The target was a bacterial EndoU nuclease domain-containing protein from Bacteroidota.

Target sequence: MFPATWSNSKIMHAVSNVAINNQWVQQTGRAGAALTRSGHPVRFVVEGIYEGTKIRVIMTHTEIITAFTIR

Starting minibinder: QSLRAIMNRVSNELSIIFERFEAGGLSSKERRALARQAKAANRIALKALRKNGETIKYKIALRVQIFYQEMFLGKNDPEVLALKRELAALQ

In silico complex, binder last:
């Protein structure tokens, strides 16, 4: 869970910070491809810490799909 | 200065700007000033990403810029709309 004191705007700021500051690990598809074999956008995982909270972000080339806290 | 150092610097600057906005009490003039500061910071990041061939991260960074500009200026601001068109053209 994100800290209860974080507004929705702060959550989005934190997620954005993690997404642009950390290494992206490709989760699906061939290396370098834009689409999987079935035609879905390739997904990436990125993880980082913002103000003591570890956050995992799932994204495509153009969209942040979801984000959540991890231990 | 390395790409990682540039991105970290920009992220730290954006965090300071964001916290000022979240603290509240800003006039319309002050919100516009924060928007300009965030735009300048984001443009530094966008240039560095393009220079280093980071086309995927460039698109996400552009989305981040749109987030800040919408927050400060509103969804219908001409600059926000122009940024959204730029992002759409890259997809």
């Amino acid at each position: 869970m994100f800290p209860a004191t974080w507004s929705n705007s702060k959550i989005m700021h934190a997620v954005s910070n993690v997404a642009i500051n950390n290494q992206w690990v490709q989760q699906t598809g061939r290396a370098g491809a834009a689409l999987t074999r079935s035609g879905h956008p390739v997904r990436f995982v990125v993880e980082g810490i913002y103000e003591g909270t570890k956050i995992r972000v799932i994204m495509t080339h153009t969209e942040i799909i979801t984000a959540f806290t991890i231990r | 200065q390395s790409l990682r150092a540039i991105m970290n610097r920009v992220s730290n600057e954006l965090s300071i700007i964001f916290e000022r906005f979240e603290a509240g009490g800003l006039s319309s003039k002050e919100r516009r000033a924060l928007a300009r500061q965030a735009k300048a910071a984001n443009r530094i990041a966008l240039k560095a990403l393009r220079k280093n061939g980071e086309t995927i991260k460039y698109k996400i960074a552009l989305r981040v810029q749109i987030f800040y500009q919408e927050m400060f200026l509103g969804k219908n601001d001409p600059e926000v709309l122009a940024l959204k068109r730029e992002l759409a053209a890259l997809q």

All structures and binding effects described here were computed, not measured.

## Variant 1: Lys59

The binder bearing Lys59 to Val was predicted to perform like the starting design, and the mutation was dropped. Both side chains, on the binder's helix 3, only grazed target His61 and Thr62, so there was probably little to lose.

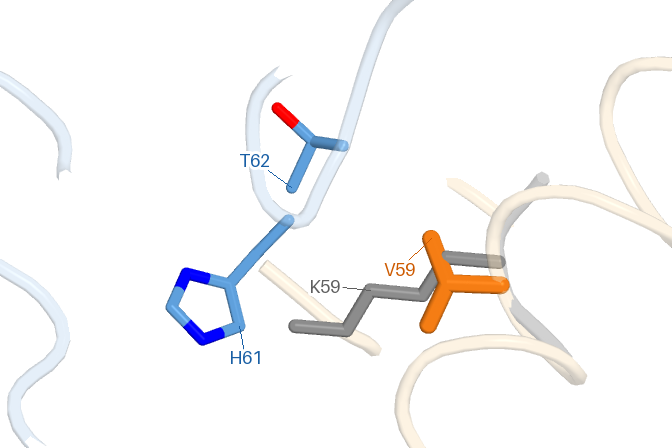
Lys59 to Val beside target His61 and Thr62, with the old side chain gray, the new one orange and target residues blue. In every panel, a dashed line is a polar contact in that particular model; the text goes by what most predictions agree on, which may be fewer bonds.

## Variant 2: Asn42

The Asn42 to Phe variant showed better predicted binding and became the best design so far. Neither residue at this helix 2 position touched the target consistently, so the contacts did not explain the gain.

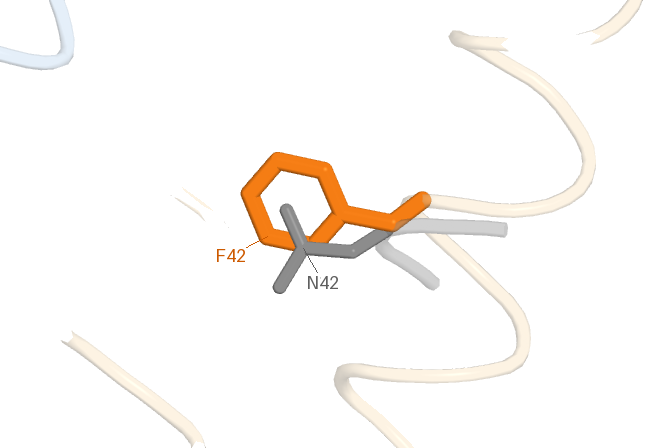
Asn42 to Phe, with no target residue near enough to draw.

## Variant 3: Lys57

Lys57 to Arg registered as a possible affinity gain and was kept. On helix 3, the lysine had rested against target Trp24 and hydrogen-bonded to the backbone of target Asn22. Arginine bonded to the backbone of target Ile20 instead, and binder Val64 also met that isoleucine. The longer reach may have seated the helix better.

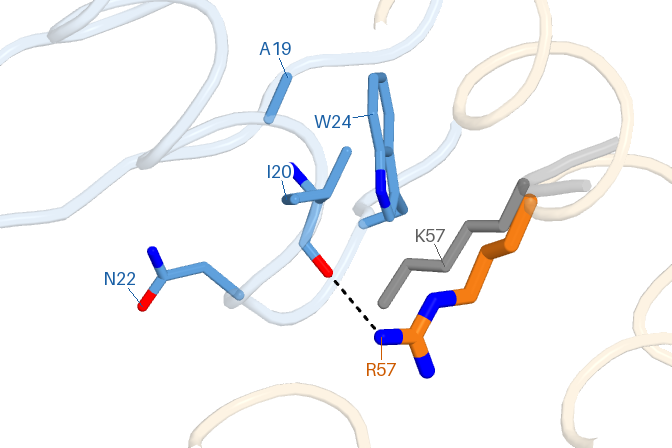
Lys57 to Arg near target Ile20, Asn22 and Trp24.

## Variant 4: Ser11 and Val64

The binder bearing Ser11 to Gly and Val64 to Leu fell far below the best design so far in predicted binding and was discarded. Ser11, on helix 1, had hydrogen-bonded to target Asn17 and Asn21, while Val64, on helix 3, had lain against target Ser16 and Ile20. No reliable complex emerged, and neither mutation could be blamed individually.

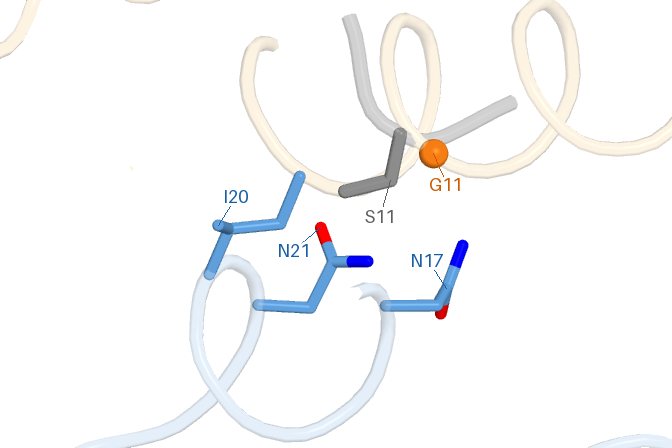
Ser11 to Gly near target Asn17, Ile20 and Asn21.

## Variant 5: Asn8

The Asn8 to Tyr variant showed essentially unchanged predicted binding and was not kept. This helix 1 residue bonded to target Asn21 through its own backbone, which tyrosine could do too.

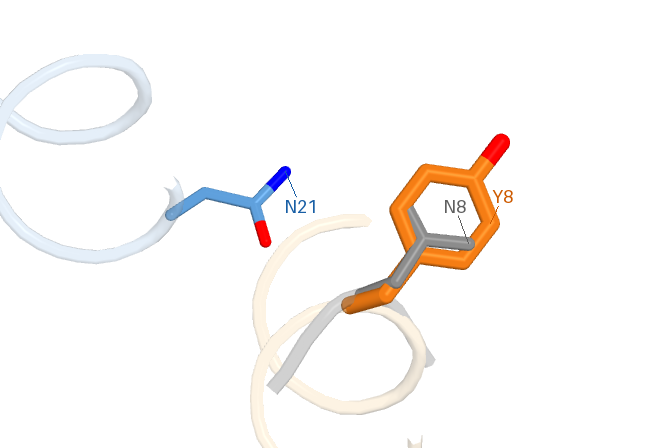
Asn8 to Tyr beside target Asn21.

## Variant 6: Leu14, Phe18, Glu19 and Ile60

Leu14 to Met, Phe18 to Val, Glu19 to Asp and Ile60 to Val together signalled a large predicted affinity loss and were dropped. The binder could not be placed reliably. Leu14 had been peripheral, and Glu19 had sat near the like-charged target Glu51. Phe18, however, had covered target Ser9, Lys10 and His13, and Ile60 had covered target Trp24, Met59 and His61. Shrinking both hydrophobic side chains plausibly undermined helices 1 and 3 at once.

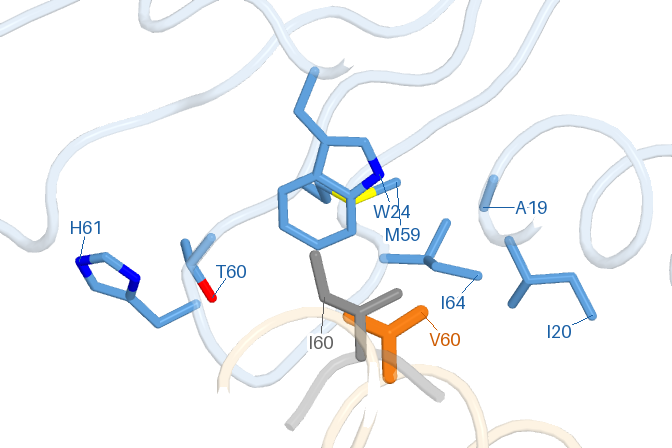
Ile60 to Val among target residues including Trp24, Met59 and His61.

## Variant 7: Leu14 and Glu22

The binder bearing Leu14 to Tyr and Glu22 to Arg was predicted to fare far worse than the best design so far, gave no dependable pose and was discarded. On helix 1, Leu14 had brushed target His13 and Ile20, and Glu22 had hydrogen-bonded to target Ser7. A positive charge near target Lys10, or the tyrosine's bulk, could have been responsible.

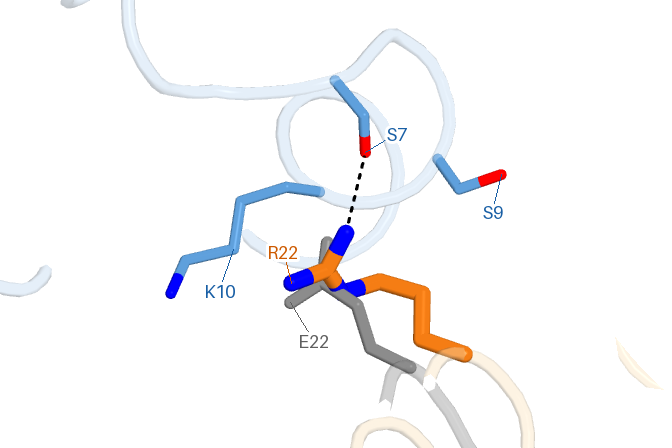
Glu22 to Arg near target Ser7, Ser9 and Lys10.

## Variant 8: Lys59

The Lys59 to Ile variant showed about the same predicted binding and was set aside. Lysine by now lay against target His61 and Thr62, whereas isoleucine kept only Thr62, and binder Ser11 lost its hydrogen bond to target Asn21. As with valine, the lysine's charge seemed dispensable.

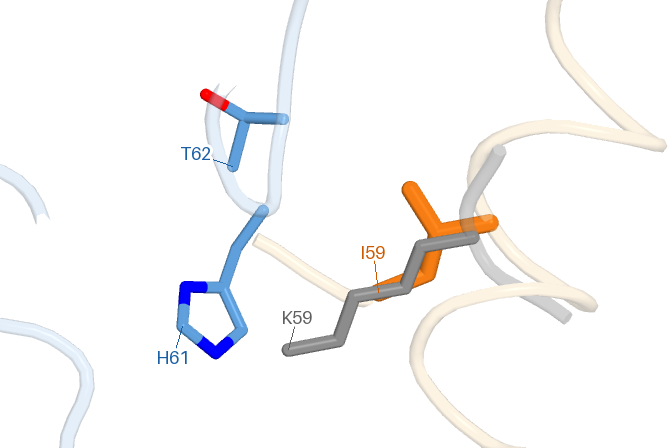
Lys59 to Ile beside target His61 and Thr62.

## Variant 9: Phe18

Phe18 to Tyr looked neutral for predicted affinity and was not adopted. The ring still covered target Ser9, Lys10 and His13, and new hydrogen bonds reached Ser9 and the Lys10 backbone. Binder Glu22 lost its bond to target Ser7, however, perhaps cancelling any benefit.

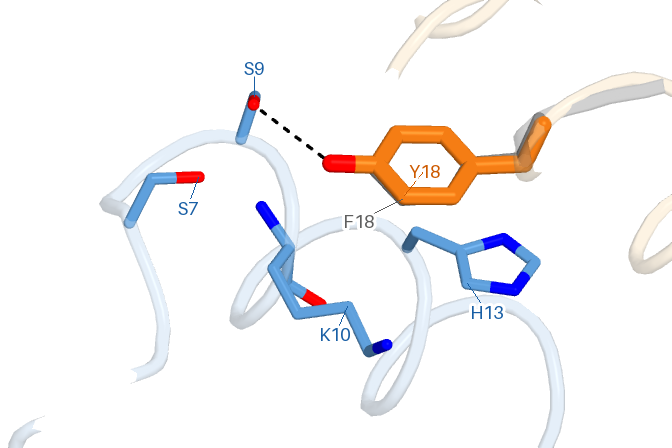
Phe18 to Tyr against target Ser9, Lys10 and His13.

## Variant 10: Ala5, Ser15, Ala61 and Val64

The binder bearing Ala5 to Glu, Ser15 to Asp, Ala61 to Ile and Val64 to Leu was predicted to outperform the best design so far and replaced it. On helix 1, position 5 stayed clear of the target, while Asp15 kept the serine's hydrogen bonds to target His13 and Tyr50, lost that to Asn17 and leaned on Tyr50. On helix 3, Ile61 pressed against target Ile20, which alanine had hardly reached, and Leu64 retained target Ser16 and Ile20. Fuller burial of Ile20 may have helped, though no mutation was isolated.

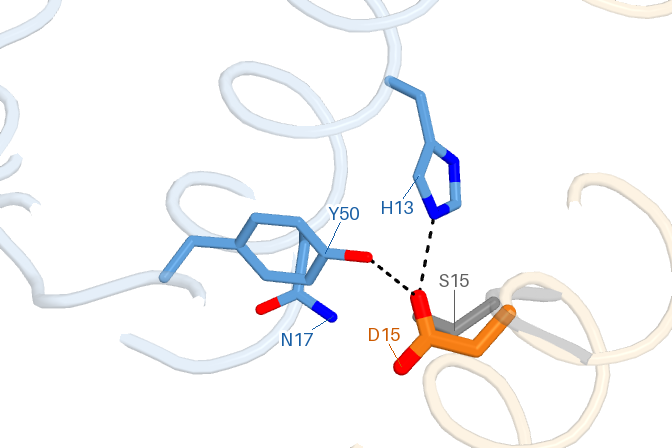
Ser15 to Asp with target His13, Asn17 and Tyr50.

## Variant 11: Lys59 and Arg63

The variant combining Lys59 to Ile and Arg63 to Met showed better predicted binding, and both were carried forward. Position 59 stayed against target His61. Met63 gave up the arginine's hydrogen bond to the target Thr62 backbone but lay along target Thr62 and Glu63, and binder Gln91 gained a bond to the target His61 backbone. Ile59 alone had been neutral in an earlier background, which pointed tentatively to the methionine or the pairing.

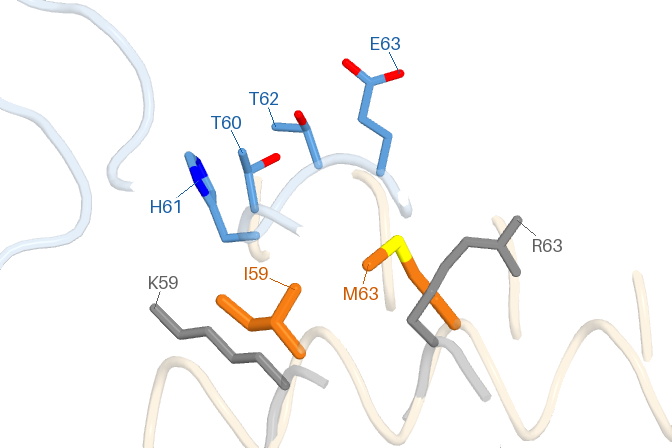
Arg63 to Met and Lys59 to Ile beside target Thr60, His61, Thr62 and Glu63.

## Variant 12: Ser11 and Phe67

Ser11 to Gly with Phe67 to Asn registered as a possible affinity gain, and both were kept. Glycine gave up the serine's contact with target Ile20 and hydrogen bond to target Asn21. Asn67, on helix 3, kept target Met12 but lost Ser9. Meanwhile, binder Tyr68 and Met71 closed onto target Met12, and binder Asp15 switched from target Tyr50 to Asn17. Smaller side chains may have let the helices settle differently. Gly11 and Leu64, so unfavorable together in variant 4, now coexisted, suggesting that their effect depended on their surroundings.

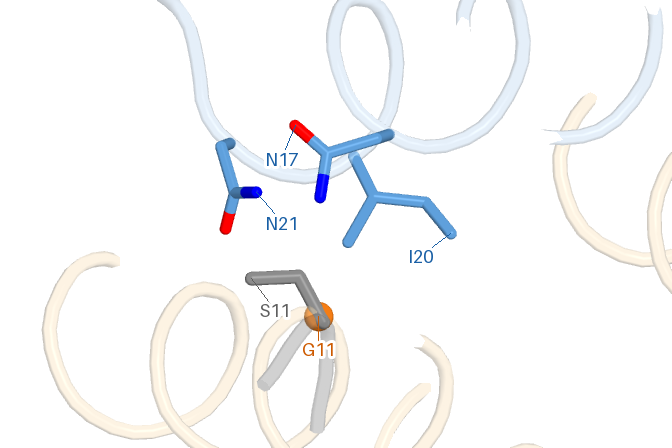
Ser11 to Gly beside target Asn17, Ile20 and Asn21.

## Variant 13: Asn8 and Tyr68

The binder bearing Asn8 to Gln and Tyr68 to Phe badly underperformed the best design so far in the predictions and was dropped. Position 8 only skimmed target Asn21 either way. Tyr68, on helix 3, had lain across target Met12, His13 and Ser16 and hydrogen-bonded to His13, which phenylalanine scarcely reached. Binder Asn67 and Met71 also left target Met12, and binder Glu22 lost its salt bridge to target Lys10. The missing hydroxyl seemed the likelier cause.

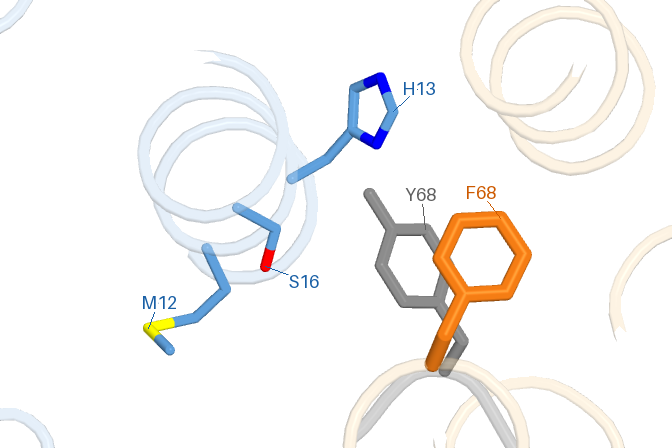
Tyr68 to Phe near target Met12, His13 and Ser16.

## Variant 14: Ile59 and Leu64

The variant with Ile59 to Thr and Leu64 to Thr showed much poorer predicted binding and was discarded. Thr59 largely withdrew from target His61, and Thr64 kept target Ser16 but lost Ile20. Since position 59 had tolerated other changes, I suspected the short, polar Thr64, a poor partner for an isoleucine.

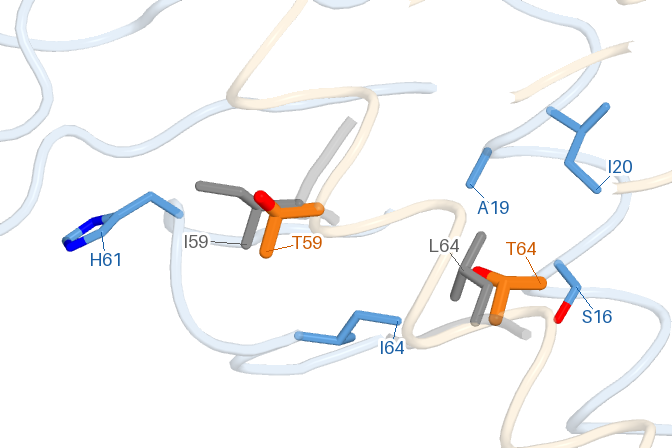
Leu64 to Thr and Ile59 to Thr near target Ser16, Ile20 and His61.

## Variant 15: Phe18, Ile60, Tyr68 and Gln91

Phe18 to Trp, Ile60 to Val, Tyr68 to Ala and Gln91 to Tyr signalled a large predicted affinity loss and were dropped. No trustworthy pose remained. Phe18 and Tyr68 had both contacted target His13, Ile60 had spanned target Trp24 and Met59 through His61, and the terminal Gln91 had held target His61 and Thr62. With so much disturbed, no single cause stood out.

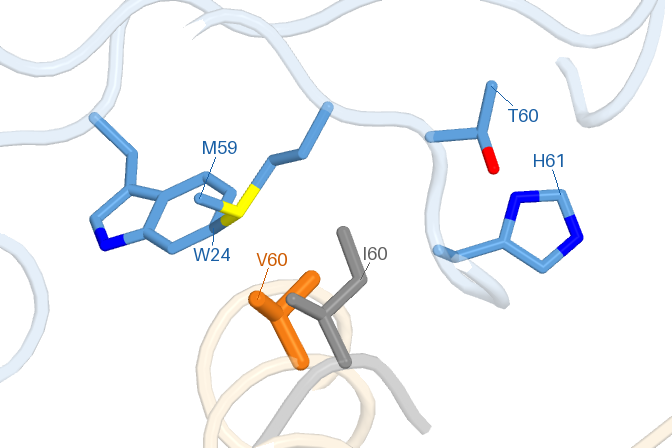
Ile60 to Val near target Trp24, Met59, Thr60 and His61.

## Variant 16: Asn8, Glu22, Ile60 and Met63

The binder bearing Asn8 to Ser, Glu22 to Gln, Ile60 to Pro and Met63 to Tyr was predicted to trail the best design so far by a wide margin and was not kept. Position 8 remained marginal, but neutral Gln22 lost the salt bridge to target Lys10. Pro60 lost target Met59 and Thr60 while reaching Thr62, and may have distorted helix 3. Tyr63 merely brushed target Thr62, where methionine had spanned His61 through Glu63.

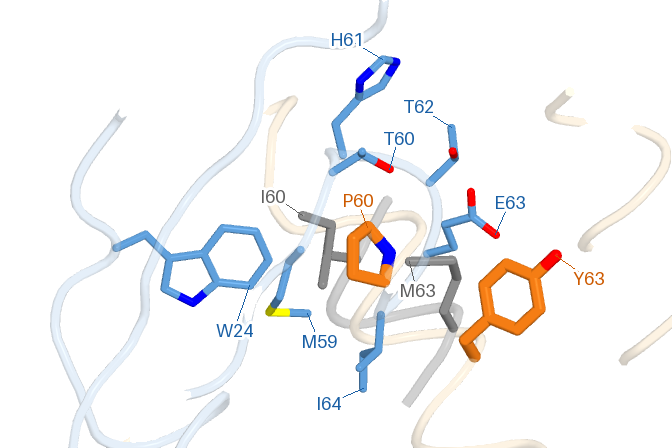
Ile60 to Pro and Met63 to Tyr near target Trp24 and Met59 through Ile64.

## Variant 17: Ile60 and Ile61

The variant with Ile60 to Ala and Ile61 to Met showed far poorer predicted binding, lacked a reliable pose and was discarded. Ile61 had by then only grazed target Ile20 and Trp24, so the likelier cause was that alanine could not fill the space Ile60 occupied between target Trp24 and Met59.

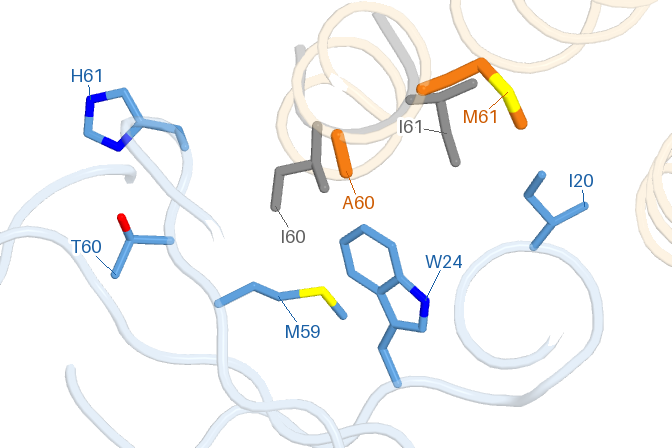
Ile60 to Ala and Ile61 to Met, overlaid on the earlier design's pose, near target Ile20, Trp24, Met59 and His61.

## What the predictions favored

Variant 12 was the best design overall, with a confidently modelled interface and far better predicted binding than the start. It carried the mutations from variants 2, 3, 10, 11 and 12.

Final sequence: QSLREIMNRVGNELDIIFERFEAGGLSSKERRALARQAKAAFRIALKALRKNGETIRYIIILMLQINYQEMFLGKNDPEVLALKRELAALQ

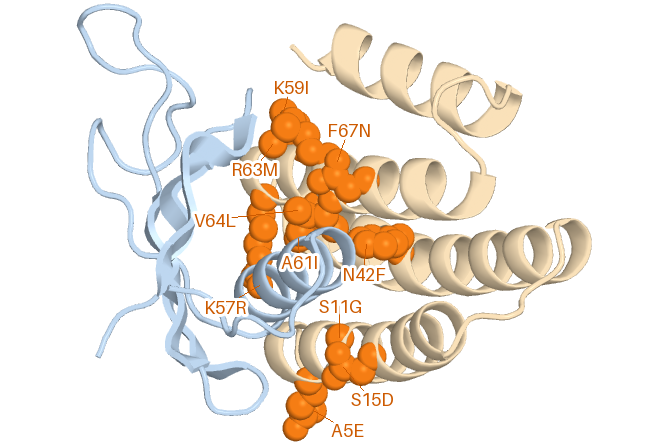
The final complex, with the target pale blue, the binder pale orange and side chains that differ from the start as orange spheres.

The predictions favored a largely hydrophobic face on binder helix 3: Ile60 against target Trp24 and Met59, Met63 along target His61 through Glu63, and Leu64 on target Ile20, which binder Met7 and Phe42 also covered in the final model. Arg57 was preferred to lysine and ended up against target Trp24.

Around target Lys10, Met12 and His13, they favored aromatic rings supported by polar partners: Phe or Tyr at binder position 18, Tyr68 and Asp15 hydrogen-bonding to target His13, and an acidic Glu22 facing target Lys10. Binder positions 8 and 59 were more forgiving.

The changes to avoid appeared to be shrinking Ile60, removing the Tyr68 hydroxyl or the Glu22 charge, and making position 64 small and polar, although each was tested only alongside other mutations.